# A Minibinder on a Strand and Loops of a Spider Protein

## The surface being covered

The surface we are covering is rich in positive charge. One strand of the target offers arginine and lysine side chains with oily residues between them, and nearby loops add aromatic rings, a histidine and more positive charge. The target is the Pre-C2HC domain-containing protein from the spider *Araneus ventricosus*.

Target sequence: MPGKRHPSIILYDLPNTITDQEVQEALRTYTEDGENLRTRFKLKGRKPDTSHWVMEAPRQHFLQLKRFRKIAVNWNMFQIKEFFHVKRCQFCQAFSHTRQNCKYTVPNCGICADRHSTSYCRSNFQLCINCEESNRNSGTNHNIRHRATDLSCPCYKKEIKAYKKTRDYL

The binder is a 79-residue minibinder, built mostly of helices.

Starting design: MTKEEFFEKMAEKLYEIFDDKEAEKSAELMKEKGEKNGINEKLIFNVAYQIAGGDEEFGDFLEEQFEEVYYDYLASLNQ

In silico complex, binder last:
Amino acid sequence: MPGKRHPSIILYDLPNTITDQEVQEALRTYTEDGENLRTRFKLKGRKPDTSHWVMEAPRQHFLQLKRFRKIAVNWNMFQIKEFFHVKRCQFCQAFSHTRQNCKYTVPNCGICADRHSTSYCRSNFQLCINCEESNRNSGTNHNIRHRATDLSCPCYKKEIKAYKKTRDYL
Amino acid sequence: MTKEEFFEKMAEKLYEIFDDKEAEKSAELMKEKGEKNGINEKLIFNVAYQIAGGDEEFGDFLEEQFEEVYYDYLASLNQ
Repeated sequence: MPGKRHPSIILYDLPNTITDQEVQEALRTYTEDGENLRTRFKLKGRKPDTSHWVMEAPRQHFLQLKRFRKIAVNWNMFQIKEFFHVKRCQFCQAFSHTRQNCKYTVPNCGICADRHSTSYCRSNFQLCINCEESNRNSGTNHNIRHRATDLSCPCYKKEIKAYKKTRDYL
Repeated sequence: MTKEEFFEKMAEKLYEIFDDKEAEKSAELMKEKGEKNGINEKLIFNVAYQIAGGDEEFGDFLEEQFEEVYYDYLASLNQ
């Protein structure tokens, strides 16, 4: 297992005209030690001409920023959250592997759990294959009426907790 | 789905992920590599990690996004 990595934050919908220096200056008002945070990558924002900034936040910086839901940059407030990504096999929806290592030859739908590709789903109901299997195989009692991709999925939340154990928050 | 349609859908995905300039650049890379080496799992993997530039977590995220389009393409070949 690789050594623990620093956690990351995501700043939402920063105007594309905002510079790295402006972001770093804003973050310093919240972190107290004045050191810059490394920008990992940017994603397209939800608003026109904006980007989300994903930045590495070493333990002390993460703790100082974690308590805020928004931060001020250039007189405007922008949402801040922890950034993380949990792998999910796009063929069978499992969190334990990627498609390359998937043993199945017929897909499990991420919407209804039937054996067809998610993109071709015509079902009017939702069923999470991961929660159904957890109830059957591990004795849990999850509500299964949601998509496998639902952010409130109990199996997804379990994987988030496992992901966070790999990060150095202390 | 034709190869051309695959590249158009992949470009749409990239415009969802990146701003227009980066999305256009990434779509051209995907098309160039796909035309040279074929549309397969290696294409998706190699382009995702080339864009991610050593950020393994970002590479995994991009690969997952690209796999959605790729699996639709594969499914269309069996129809």

Every structure and every outcome here is computed, and no experiment has checked any of them.

In the starting model, the binder's helix 4 runs across the target's loops, carrying a row of acids. Glu56 and Glu57 pair with arginines, Asp60 pairs with Lys87, and Asp72 hydrogen-bonds to Ser119. Helix 1 meets the target strand at Lys44. Each variant below changes the best design so far, which at first is this one.

## The start of helix 4 and the loop before it

The first substitution is phenylalanine 58 to valine, in helix 4. The variant is predicted to bind far worse, so the starting design stands. Phe58 packs on the target's Phe41 and Leu43. With valine, the model finds no placement of the binder it can trust, so there are no new contacts to read. Valine is also oily but much smaller, and probably covers too little here.

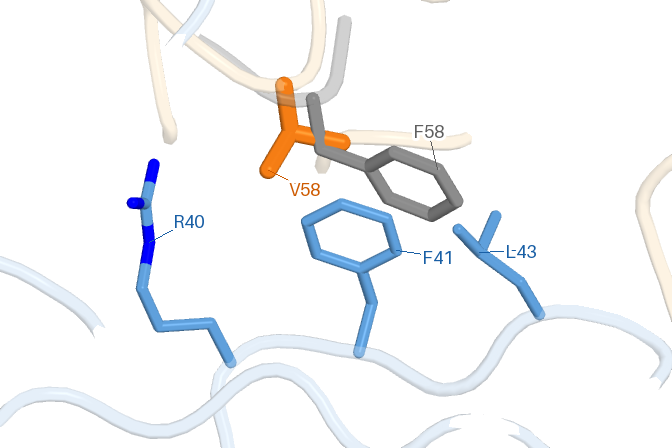
Phenylalanine 58 to valine, near target residues Arg40, Phe41 and Leu43; the old side chain is gray, the new one orange and the target's residues blue. In every panel, a dashed line is a polar contact in that particular model; some don't hold up in repeat predictions, and the text doesn't count them.

Next comes aspartate 55 to tyrosine, in the loop just before helix 4. This too is predicted to destabilize the complex badly, and the starting design is kept. Asp55 forms a salt bridge, a pairing of opposite charges, with the target's Arg40, and it packs on Phe41. Tyrosine has no negative charge to offer that arginine, which may be why the predicted pose becomes unreliable.

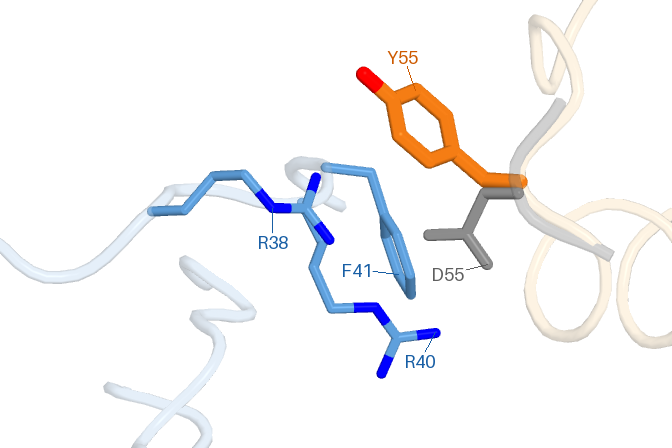
Aspartate 55 to tyrosine, laid onto the earlier design's pose, with target residues Arg38, Arg40 and Phe41.

The third variant takes glutamate 57 to serine. It is predicted to bind far worse, and nothing is carried forward. Glu57 is the busiest residue in the starting interface: its side chain makes salt bridges with the target's Arg40 and Arg167, hydrogen-bonds to Tyr163 and to the backbone of His85, and packs on both of those residues. Serine is polar, but it is short and uncharged, so it likely cannot replace that set. The model gives no dependable pose.

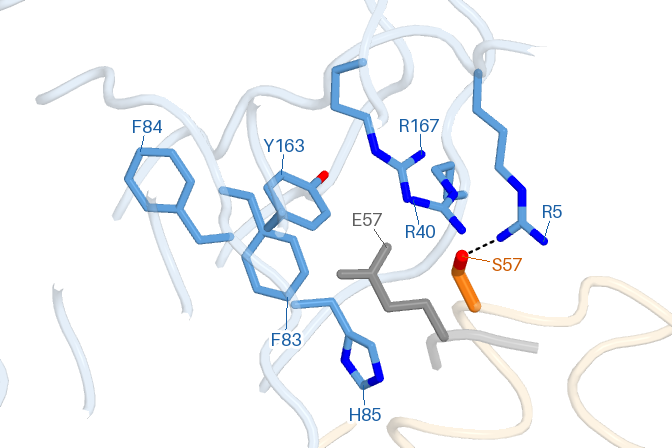
Glutamate 57 to serine, with target residues Arg5, Arg40, Phe83, Phe84, His85, Tyr163 and Arg167.

One turn along helix 4, aspartate 60 becomes leucine. The variant is predicted to bind worse, though this time the pose holds; the starting design remains the best. Asp60 packs on the target's Lys87 and forms a salt bridge with it. Leu60 only grazes His85 and Thr98. Glu57 gains a salt bridge with Arg5, but Phe61 no longer packs on His85, Glu64 loses its hydrogen bond to His85, and Tyr71 stops packing on Gln90. An uncharged side chain is probably a poor partner for Lys87.

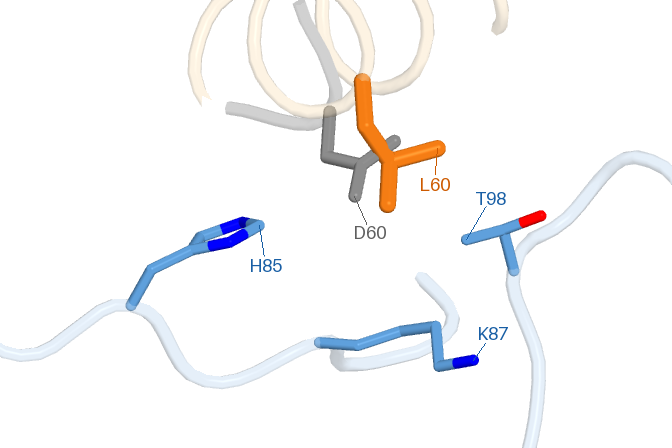
Aspartate 60 to leucine, with target residues His85, Lys87 and Thr98.

## From helix 1 back to helix 4

Now to helix 1, and isoleucine 17 to arginine. The complex is predicted to be strongly destabilized, and the substitution is dropped. Ile17 shares a backbone-to-backbone hydrogen bond with the target's Lys44, which does not use the side chain at all. A likely problem is charge: arginine puts a second positive group close to that lysine. No confident arrangement emerges.

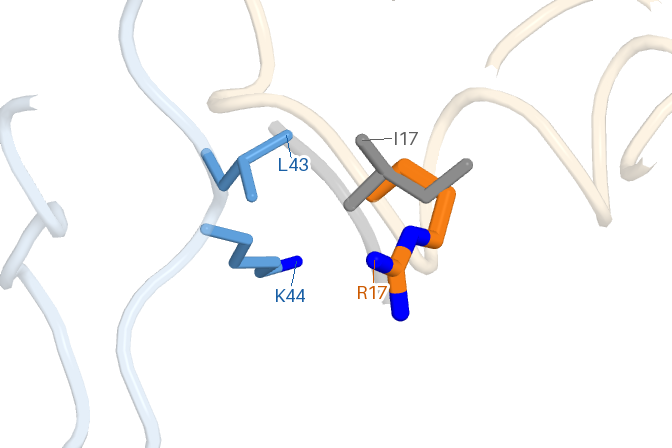
Isoleucine 17 to arginine, with target residues Leu43 and Lys44.

Two substitutions arrive together here: glutamate 41 to tyrosine, in helix 3, and aspartate 55 to proline. The pair is predicted to bind far worse, and the best design so far is unchanged. Glu41 makes only slight contact with the target's Arg99, while Asp55 holds the salt bridge with Arg40 and packs on Phe41. Both changes remove a negative charge near an arginine, a plausible cause, but this variant cannot divide the blame. Its pose is too uncertain to interpret.

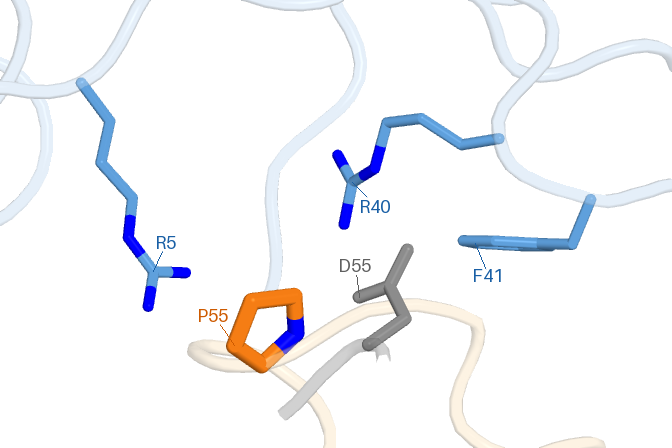
Aspartate 55 to proline, laid onto the earlier design's pose, with target residues Arg5, Arg40 and Phe41.

Position 58 returns, this time as phenylalanine 58 to leucine. This variant is predicted to bind better and becomes the best design so far. Leu58 still packs on the target's Phe41 but no longer on Leu43, so the contacts alone do not explain the gain. Leucine, larger than valine, may simply keep enough oily surface against Phe41.

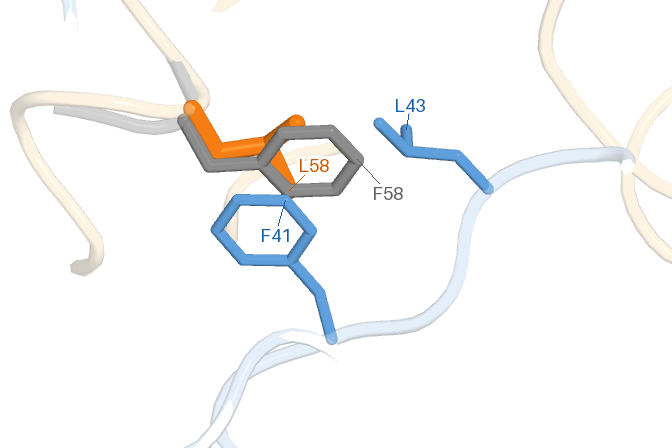
Phenylalanine 58 to leucine, with target residues Phe41 and Leu43.

## The loop after helix 1 and the far end of helix 4

The same exchange is tried elsewhere: phenylalanine 18 to leucine, in the loop after helix 1. Here it is predicted to bind far worse, and Phe18 stays. The residue has only light contact with the target's Lys42, Leu43 and Lys44, too little to account for so large an effect, and the variant's own pose cannot be trusted. The smaller side chain, without a ring, may fill this spot poorly.

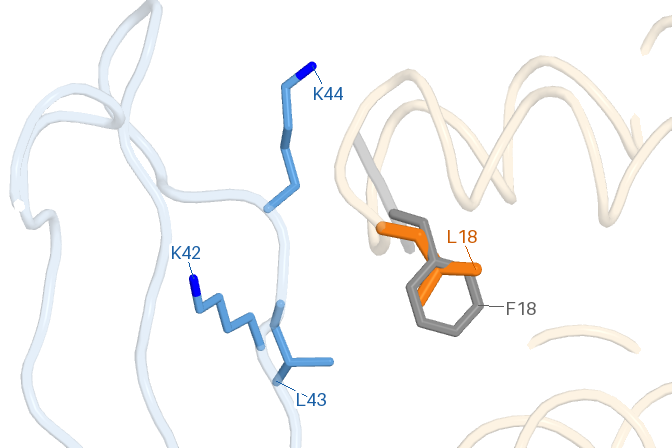
Phenylalanine 18 to leucine, with target residues Lys42, Leu43 and Lys44.

Another pair follows: glutamate 16 to serine in helix 1, and tyrosine 71 to methionine in helix 4. Together they are predicted to stabilize the complex, and both are carried forward. Residue 16 lightly touches the target's Lys44 before and after. Tyr71 packs on Phe91 and Arg99 and hydrogen-bonds to Arg99; Met71 keeps only the packing on Phe91. The listed contacts shrink, so they do not explain the improvement, and it cannot be assigned to either substitution.

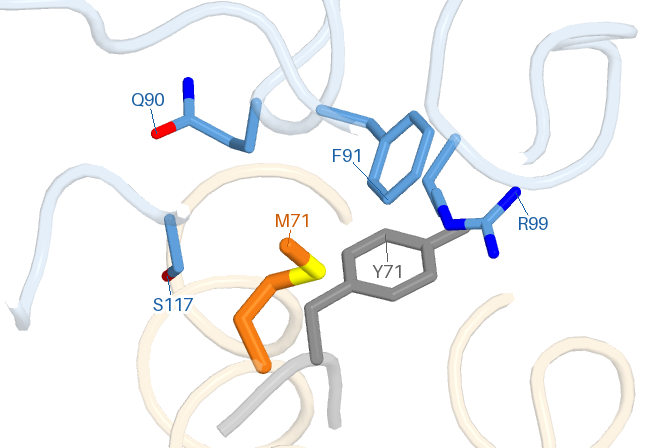
Tyrosine 71 to methionine, with target residues Gln90, Phe91, Arg99 and Ser117.

In the loop after helix 1, aspartate 19 becomes serine. Predicted binding is about the same, so Asp19 is retained. It only skims the target's Lys44, and Ser19 has no lasting contact with the target. Little was in place to lose, which probably explains the flat result.

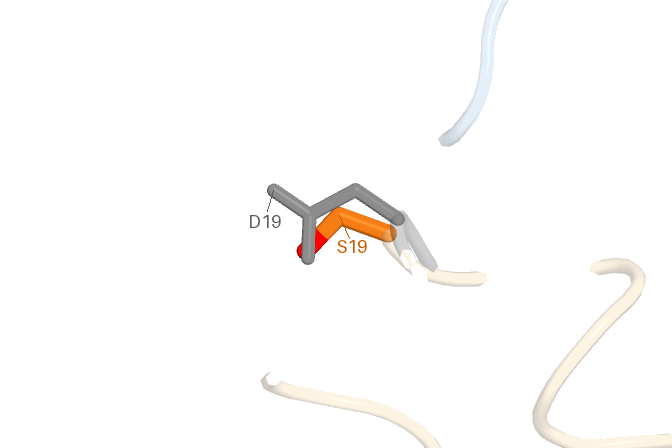
Aspartate 19 to serine, with no target residue close enough to be drawn.

Near the end of helix 4, alanine 75 changes to leucine. The prediction barely moves, and alanine is kept. Ala75 packs on the target's Tyr120; Leu75 packs on Tyr120 and Ser117, and Met71 picks up packing on Gln90. More contact, then, brings no predicted benefit, and the contacts do not say why.

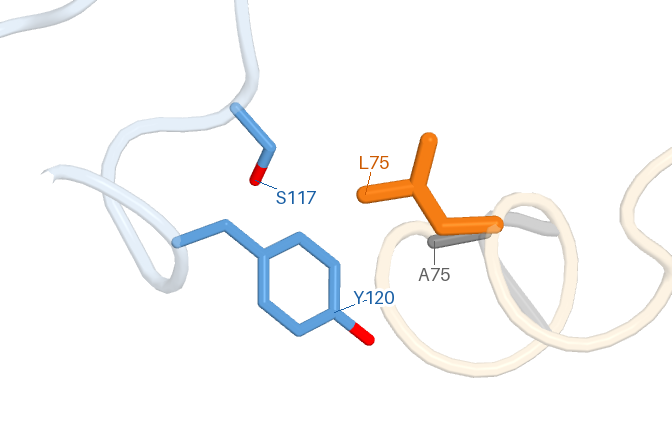
Alanine 75 to leucine, with target residues Ser117 and Tyr120.

## Helix 1, its loop, and Glu56

At position 17 the substitution is now isoleucine to valine. The variant is predicted to bind about as well as the best design so far, which does not change. The backbone hydrogen bond with the target's Lys44 is still there. Valine, like isoleucine, is oily and uncharged, so it likely avoids the charge clash suspected with arginine.

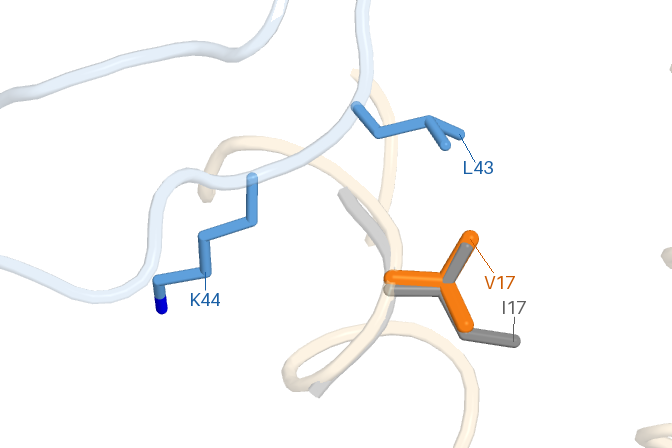
Isoleucine 17 to valine, with target residues Leu43 and Lys44.

Back at the start of helix 4, glutamate 56 turns into tryptophan. This is predicted to destabilize the complex severely, and glutamate stays. Glu56 makes a salt bridge with the target's Arg5. Tryptophan is bulky and carries no charge to answer that arginine, a reasonable explanation for a model that no longer commits to a pose.

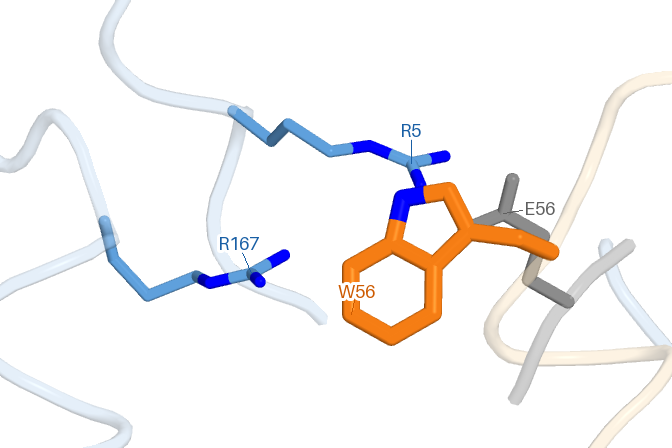
Glutamate 56 to tryptophan, with target residues Arg5 and Arg167.

Tyrosine 15 to aspartate, in helix 1, comes next. No real change in binding is predicted, and tyrosine remains. The backbone of residue 15 keeps its hydrogen bond to the target's Lys44, and Asp15 adds a salt bridge with that lysine. Yet the binder's Asp20 loses its own salt bridge there. Asp19 gains a hydrogen bond to Ser51, and Glu41 packs on Arg99. One acid seems largely to replace another at Lys44.

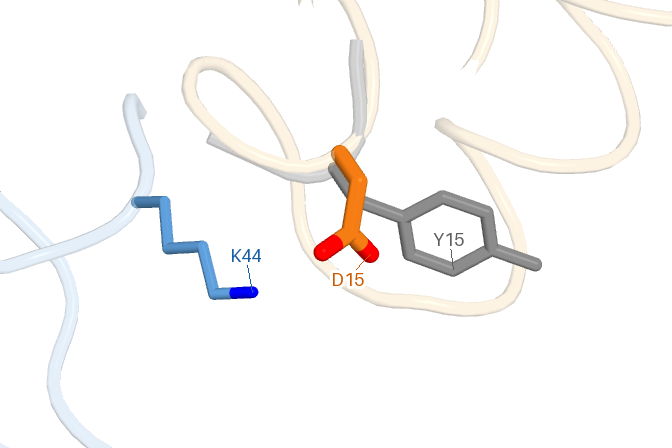
Tyrosine 15 to aspartate, with target residue Lys44.

Position 19 comes up again, as aspartate 19 to proline. This variant is predicted to bind better, and it becomes the best design so far. Where Asp19 only brushes Lys44, Pro19 packs on the target's Lys42 and Leu43. Phe18 now packs on Leu43, and Glu64 on Lys87. Glu67 trades a hydrogen bond to the backbone of Arg99 for a salt bridge with its side chain. Since serine made no difference, losing the negative charge is probably not the reason; proline's nonpolar surface against Leu43 may be.

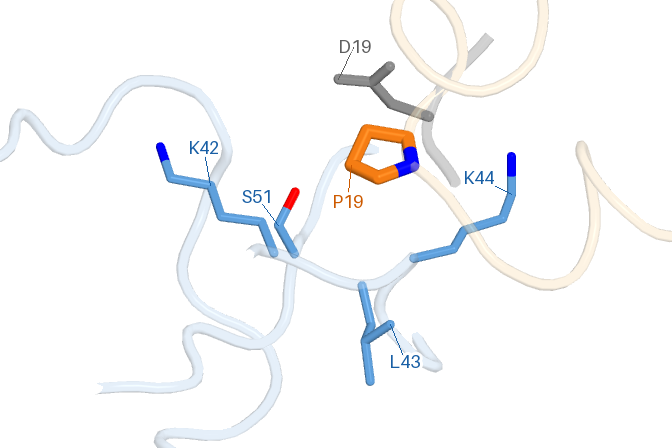
Aspartate 19 to proline, with target residues Lys42, Leu43, Lys44 and Ser51.

## The complex as a whole

That last variant is the overall best, and it is predicted to bind far better than the starting design. It carries four substitutions: serine 16, proline 19, leucine 58 and methionine 71.

Final design: MTKEEFFEKMAEKLYSIFPDKEAEKSAELMKEKGEKNGINEKLIFNVAYQIAGGDEELGDFLEEQFEEVYMDYLASLNQ

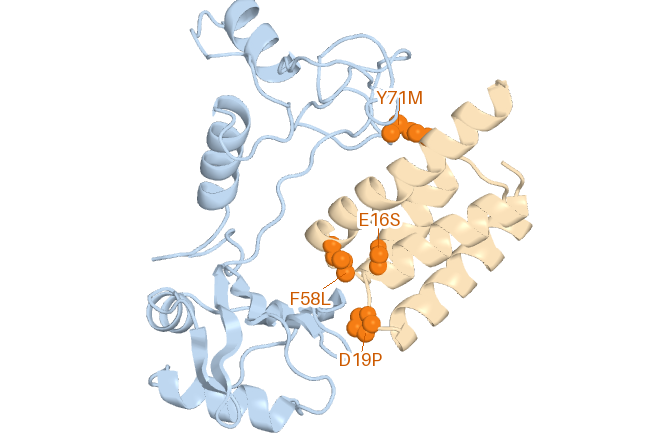
The whole final complex, with the target pale blue, the binder pale orange, and the side chains that differ from the start as orange spheres.

## What this target wants from a binder

Above all, the predictions favor acids facing the target's positive charges. Asp55 for Arg40, Glu56 for Arg5 and Glu57 for Arg40 all look worth keeping: every uncharged replacement tried there is predicted to be far worse, though one at position 55 came with a second change. Asp60, beside Lys87, also looks better than leucine. Glu64, Glu67 and Asp72 make fitting polar contacts in the final model, but no variant tests them.

Between the charges, the strand calls for oily side chains of the right size. Against Phe41, position 58 favors leucine over phenylalanine, and valine is far behind. Position 18 favors phenylalanine over leucine, so the best size depends on the place. Proline suits position 19, beside Lys42 and Leu43.

At position 17, near Lys44, isoleucine and valine are predicted to serve equally well, while arginine is one to avoid. Positions 15 and 75 tolerate the changes tried. Methionine 71 and serine 16 are favored only as a pair, so their separate worth stays open.

The broad warning is against giving up an acid that faces an arginine or lysine, or placing positive charge beside Lys44. Added contact is no guarantee either, as leucine 75 shows. All of this is what the predictions favor; whether any of these designs truly binds is still unknown.